User: My target is the protein component of ribonuclease P from Clostridia, and my binder is a nanobody.

Target: MKNTVPLKKNSEFLRLYKKGKFFAGKNIVLYVMKNDLGINRLGITVGKKFGKSVKRNRMKRLIRENYRLYEEFVKKGYDLVFVARNTEQMPDFKDVKKEMKFLMKKLDIFEQEKYEQEKQSCLEDG

Starting nanobody: QVQLQESGGGSVQPGGSLTLSCAASGYTFSSNNMGWFRQAPGKENEGVAAIYLYGGETTYADSVKGRFTISRDNAKDTVYLRMNSLKPEDTAIYYCASGVADIYEPDLARYWGQGTQVTVSS

What is the site like?

Expert: It spans strands, helices and loops, mixing aromatic and basic side chains. All structures and binding effects here are computed, not measured. Numbering is sequential along each chain, not by an antibody scheme. Each candidate mutates the template, the best nanobody so far.

User: Do L53A in CDR2 and A109V in CDR3 improve affinity?

Expert: The start has no reliable pose, so its contacts are unknown. Yes, predicted affinity is better, and this becomes the template. The backbone of V109 hydrogen-bonds to target K18, while A53 makes no lasting contact. Neither mutation can be credited alone.

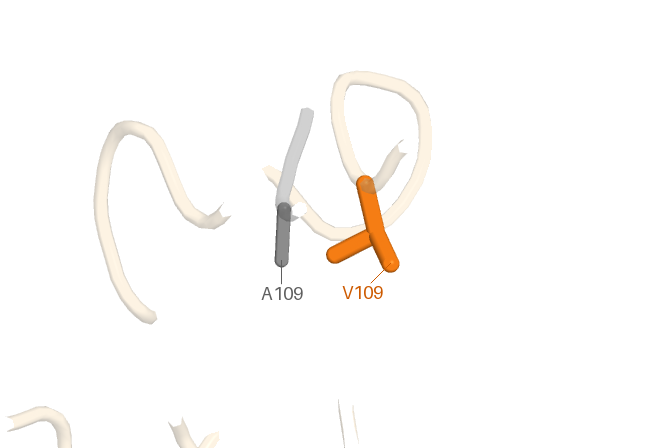
A109V, with no target residue near enough to draw; close-ups show old side chains gray, new ones orange and target residues blue. Here and below, any dashes link polar atoms that lie close in one sampled model; only those that persist from model to model count as bonds in the text.

User: Determine whether binding rises after Y54M and G99W.

Expert: Y54 rests against target F23 and F102, and G99 grazes target F22. No, predicted binding falls sharply. No convincing pose remains, perhaps because an aromatic contact is lost or tryptophan lacks room.

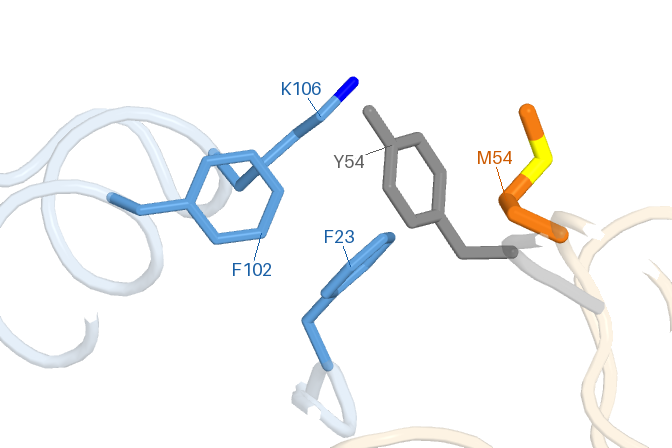
Y54M overlaid on the earlier pose, with target F23, F102 and K106.

User: Does the N33D candidate bind more tightly?

Expert: N33, in CDR1, only brushes target F22 and A24. Yes, it is predicted to bind far more tightly, and becomes the template. D33 forms a salt bridge with target R85, probably anchoring the loop by adding charge without bulk.

The pose shifts: binder Y52 hydrogen-bonds to the backbone of target N86, and binder Y54 leaves target F102 for G25 and K26. Binder E57 and K65 lose their respective salt bridges to target R85 and E88.

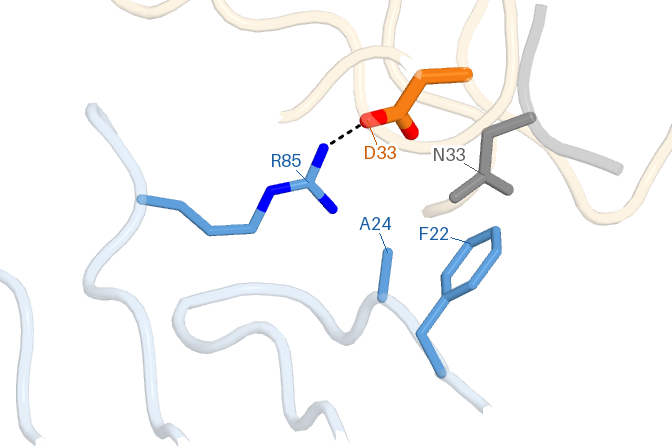
N33D with target F22, A24 and R85.

User: Does L108R make the binder less sticky?

Expert: L108, in CDR3, nestles against target Y17, Y31 and V83, its backbone hydrogen-bonding to Y31. Yes, it is modelled as less sticky. Arginine keeps only the Y17 contact, suggesting that a charged side chain suits this hydrophobic patch poorly.

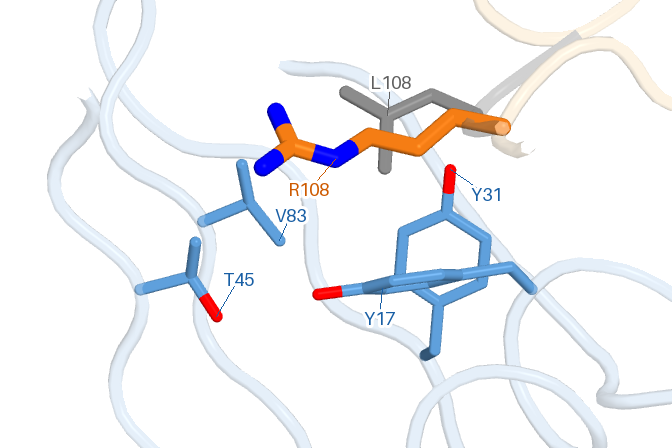
L108R with target Y17, Y31, T45 and V83.

User: Does pairing E57D with L108R give better affinity than the template?

Expert: E57, in CDR2, touches target T87 and hydrogen-bonds to the backbone of target E88, despite their like charges; L108 occupies its hydrophobic patch. No, predicted affinity is poorer. The shorter D57 loses steady contact, and R108 touches target Y17 and V83 but not Y31. A new hydrogen bond from the backbone of binder D107 to target K18 apparently cannot compensate.

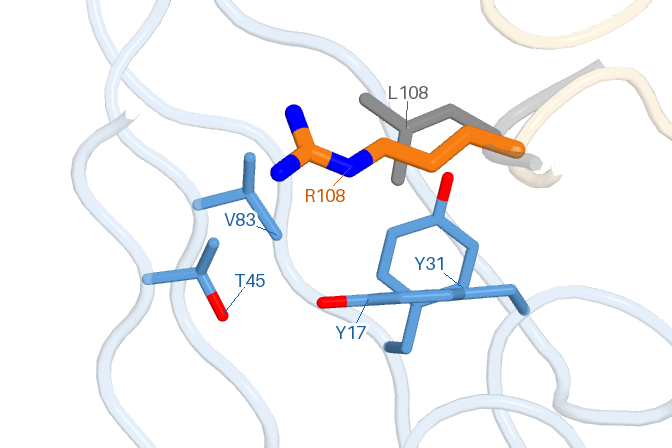
L108R with target Y17, Y31, T45 and V83.

User: Does binding rise after V100A with L108R?

Expert: V100, in CDR3, lies against target F22 and V29, and L108 against target Y17, Y31 and V83. No, computed binding falls steeply. A100 keeps only V29, R108 keeps only Y17, and binder E57 loses its hold on target T87 and E88. Thinning two hydrophobic contacts probably compounds the cost.

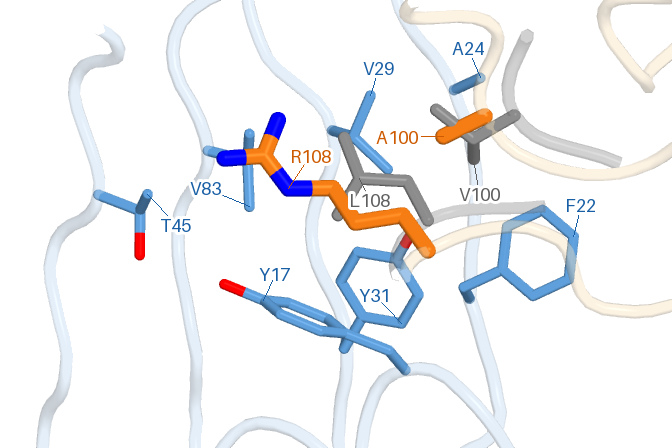
V100A and L108R with target Y17, F22, V29, Y31 and V83.

User: Do D33Y and Y54K make binding tighter?

Expert: D33 pairs with target R85, and Y54 leans on target G25 and K26. No, predicted binding is far looser, with no dependable pose. Tyrosine cannot form the salt bridge, and lysine brings positive charge near target K26; either could be responsible.

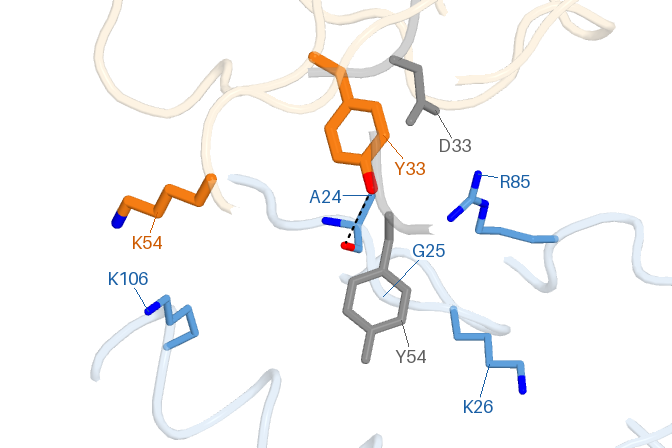
D33Y and Y54K with target A24, G25, K26, R85 and K106.

User: Is the binder less sticky with N32V and D107F?

Expert: N32, in CDR1, skims target F22, and D107, in CDR3, sits against target L14. Yes, it is predicted to be much less sticky. V32 now presses on F22, and F107 on target L14 and Y17, but binder Y54 loses target G25, and binder E57 its hold on T87 and E88. The new packing may come at CDR2's expense.

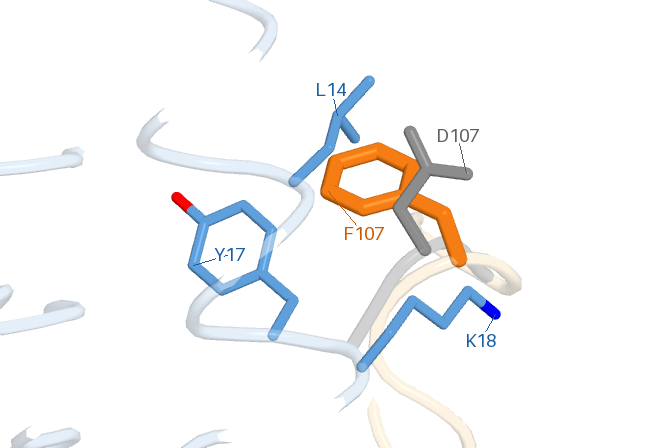
D107F with target L14, Y17 and K18.

User: Do D33L and G99V give better affinity?

Expert: D33 holds target R85, while G99, in CDR3, grazes target F22. No, expected affinity is far poorer, and no clear pose emerges. Leucine removes the charge pairing, and valine may strain the loop where glycine fits, but their effects are not separated.

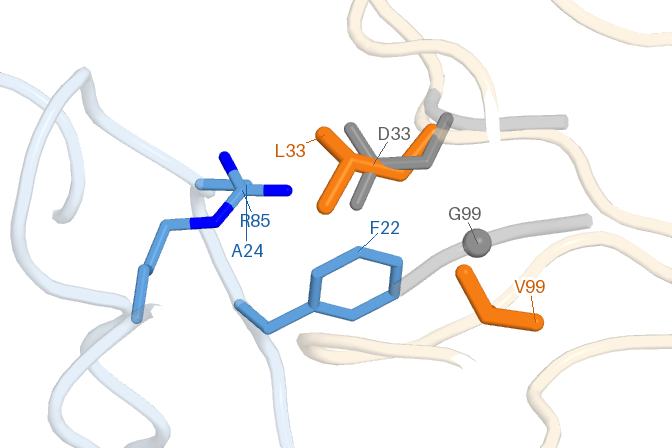
D33L and G99V overlaid on the earlier pose, with target F22, A24 and R85.

User: Determine whether binding rises after V100A alone.

Expert: V100 contacts target F22 and V29. No, predicted binding falls. Alanine retains V29 but seems too short to reach F22, and binder E57 again loses its hold on target T87 and E88. The drop is milder than with L108R added, suggesting both positions contribute.

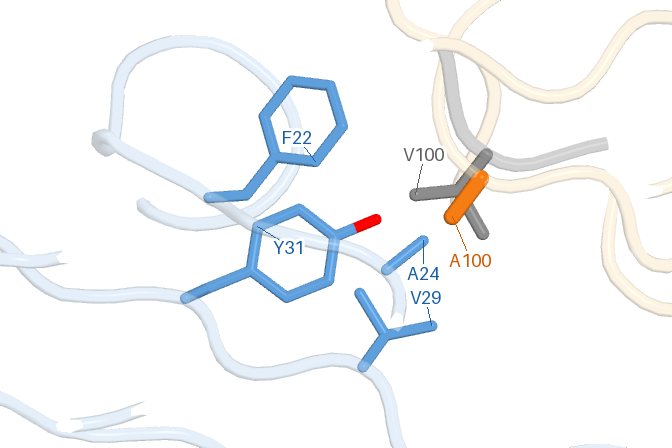
V100A with target F22, A24, V29 and Y31.

User: Does the candidate with Y52S and P106E bind more tightly?

Expert: Y52, in CDR2, lies against target R85 and hydrogen-bonds to the N86 backbone; P106, in CDR3, has no stable contact. No, it is modelled as binding far less tightly. S52 hardly reaches R85, E106 finds no partner, and CDR2 contacts with target G25, T87 and E88 are lost. The ring probably supports CDR2, though losing proline's rigidity may also matter.

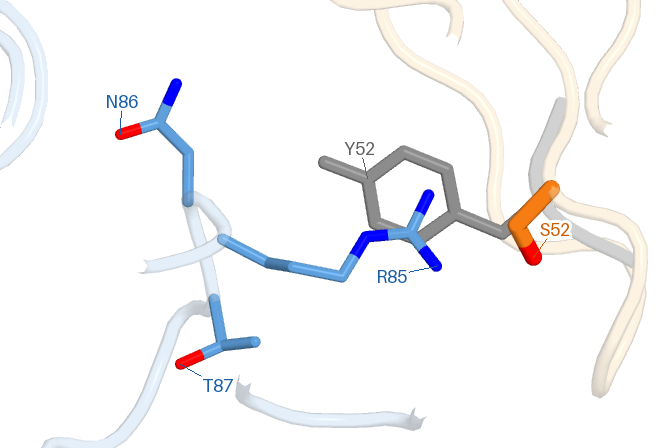
Y52S with target R85, N86 and T87.

User: Do V100G and D107E make it less sticky?

Expert: V100 meets target F22 and V29, and D107 meets target L14. Yes, it is predicted to be far less sticky, without a trustworthy pose. Glycine removes the hydrophobic side chain and adds flexibility, a plausible cause given V100A, though not isolated here.

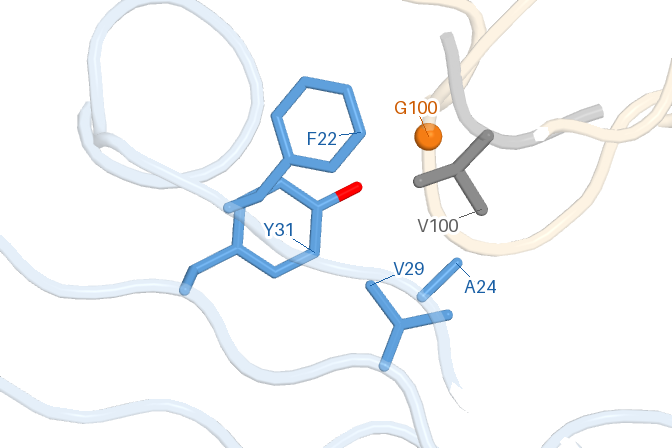
V100G with target F22, A24, V29 and Y31.

User: Do A101V and D107E give better affinity?

Expert: A101, in CDR3, has no persistent contact, and D107 touches target L14. Yes, predicted affinity is better, and both mutations join the template. E107 reaches target Y17 as well as L14, while V101 still lacks a steady partner. Binder V100 gains target Y31, and binder Y54 loses target G25. Glutamate's extra length may help, or valine may reshape the loop.

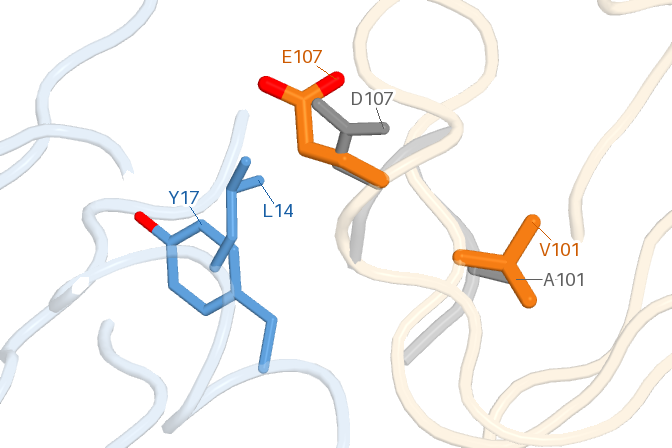
D107E and A101V with target L14 and Y17.

User: Does binding rise after D33M?

Expert: D33 makes the salt bridge to target R85. No, computed binding falls greatly, leaving no reliable pose. Methionine is flexible but neutral, so the missing charge is the likely reason.

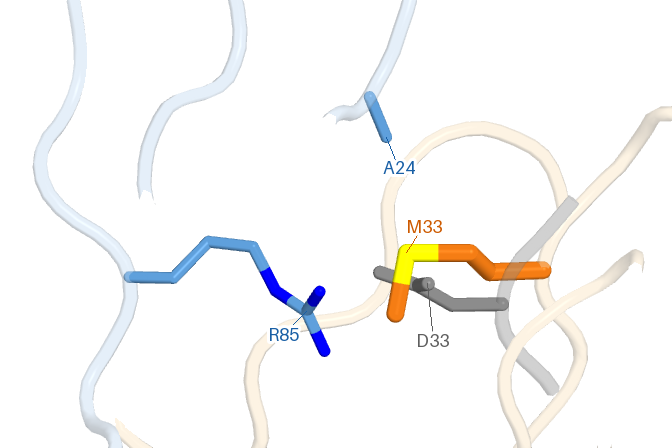
D33M with target A24 and R85.

User: Does the R110H candidate bind more tightly?

Expert: R110, in CDR3, hydrogen-bonds to the backbones of target L16, Y17, K18 and G20, and rests against K18, K19 and F22. No, it is predicted to bind much less tightly. Histidine keeps only the Y17 hydrogen bond and touches target F22 and Y31. Binder L108 also loses its hydrogen bond to Y31 and its contact with target V83. Histidine probably lacks the reach and donors to engage several backbone carbonyls at once.

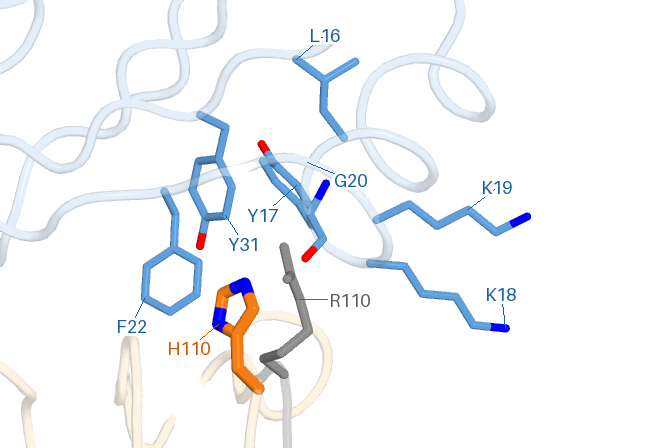
R110H with target L16, Y17, K18, K19, G20, F22 and Y31.

User: With D33N, does the binder become less sticky?

Expert: D33 is paired with target R85. Yes, it is expected to be far less sticky, and has no convincing pose. Asparagine is nearly the same size but uncharged, which points strongly to charge as what matters here.

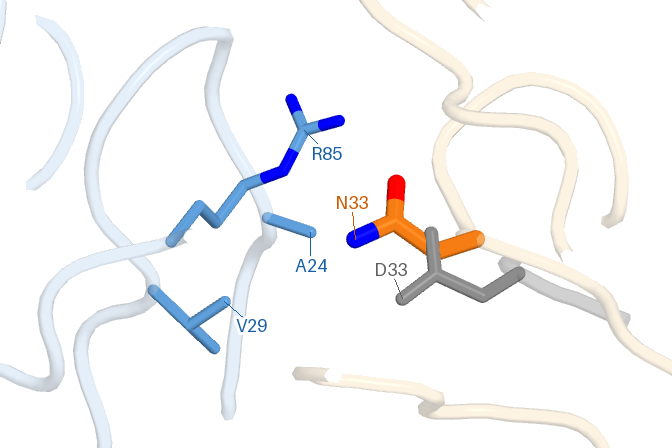
D33N with target A24, V29 and R85.

User: Which design is best overall?

Expert: The template carrying N33D, L53A, A101V, D107E and A109V, which is predicted to bind far better than the start, with a confidently modelled interface.

Final nanobody: QVQLQESGGGSVQPGGSLTLSCAASGYTFSSNDMGWFRQAPGKENEGVAAIYAYGGETTYADSVKGRFTISRDNAKDTVYLRMNSLKPEDTAIYYCASGVVDIYEPELVRYWGQGTQVTVSS

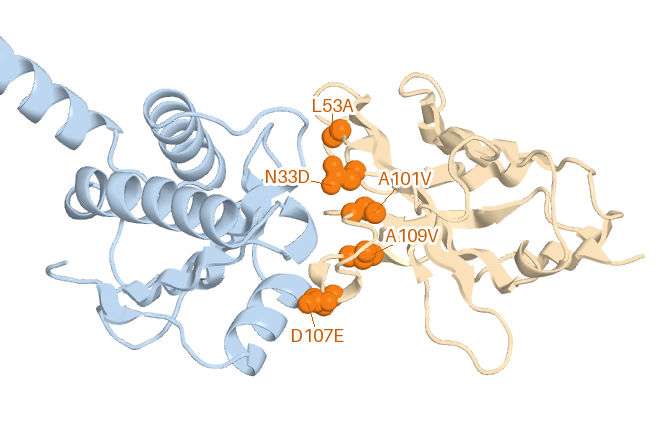
The final complex, with the target pale blue, the binder pale orange and side chains changed from the start as orange spheres.

User: What does this target want from a binder?

Expert: The predictions favor aspartate at binder position 33 to pair with target R85, and arginine at 110 to grip the target backbone from L16 to G20. They favor hydrophobic valine at 100 and leucine at 108, covering target Y17, F22, V29, Y31 and V83.

Binder Y52, Y54 and E57 supply CDR2's packing, and E107 is favored alongside V101, though all were changed only in pairs. Binder D102 hydrogen-bonds to target N86 and binder Y104 touches target K49, but neither was varied.

The predictions argue against neutral residues at 33, smaller ones at 100, arginine at 108 and histidine at 110, and against gaining local packing while CDR2 loses several contacts.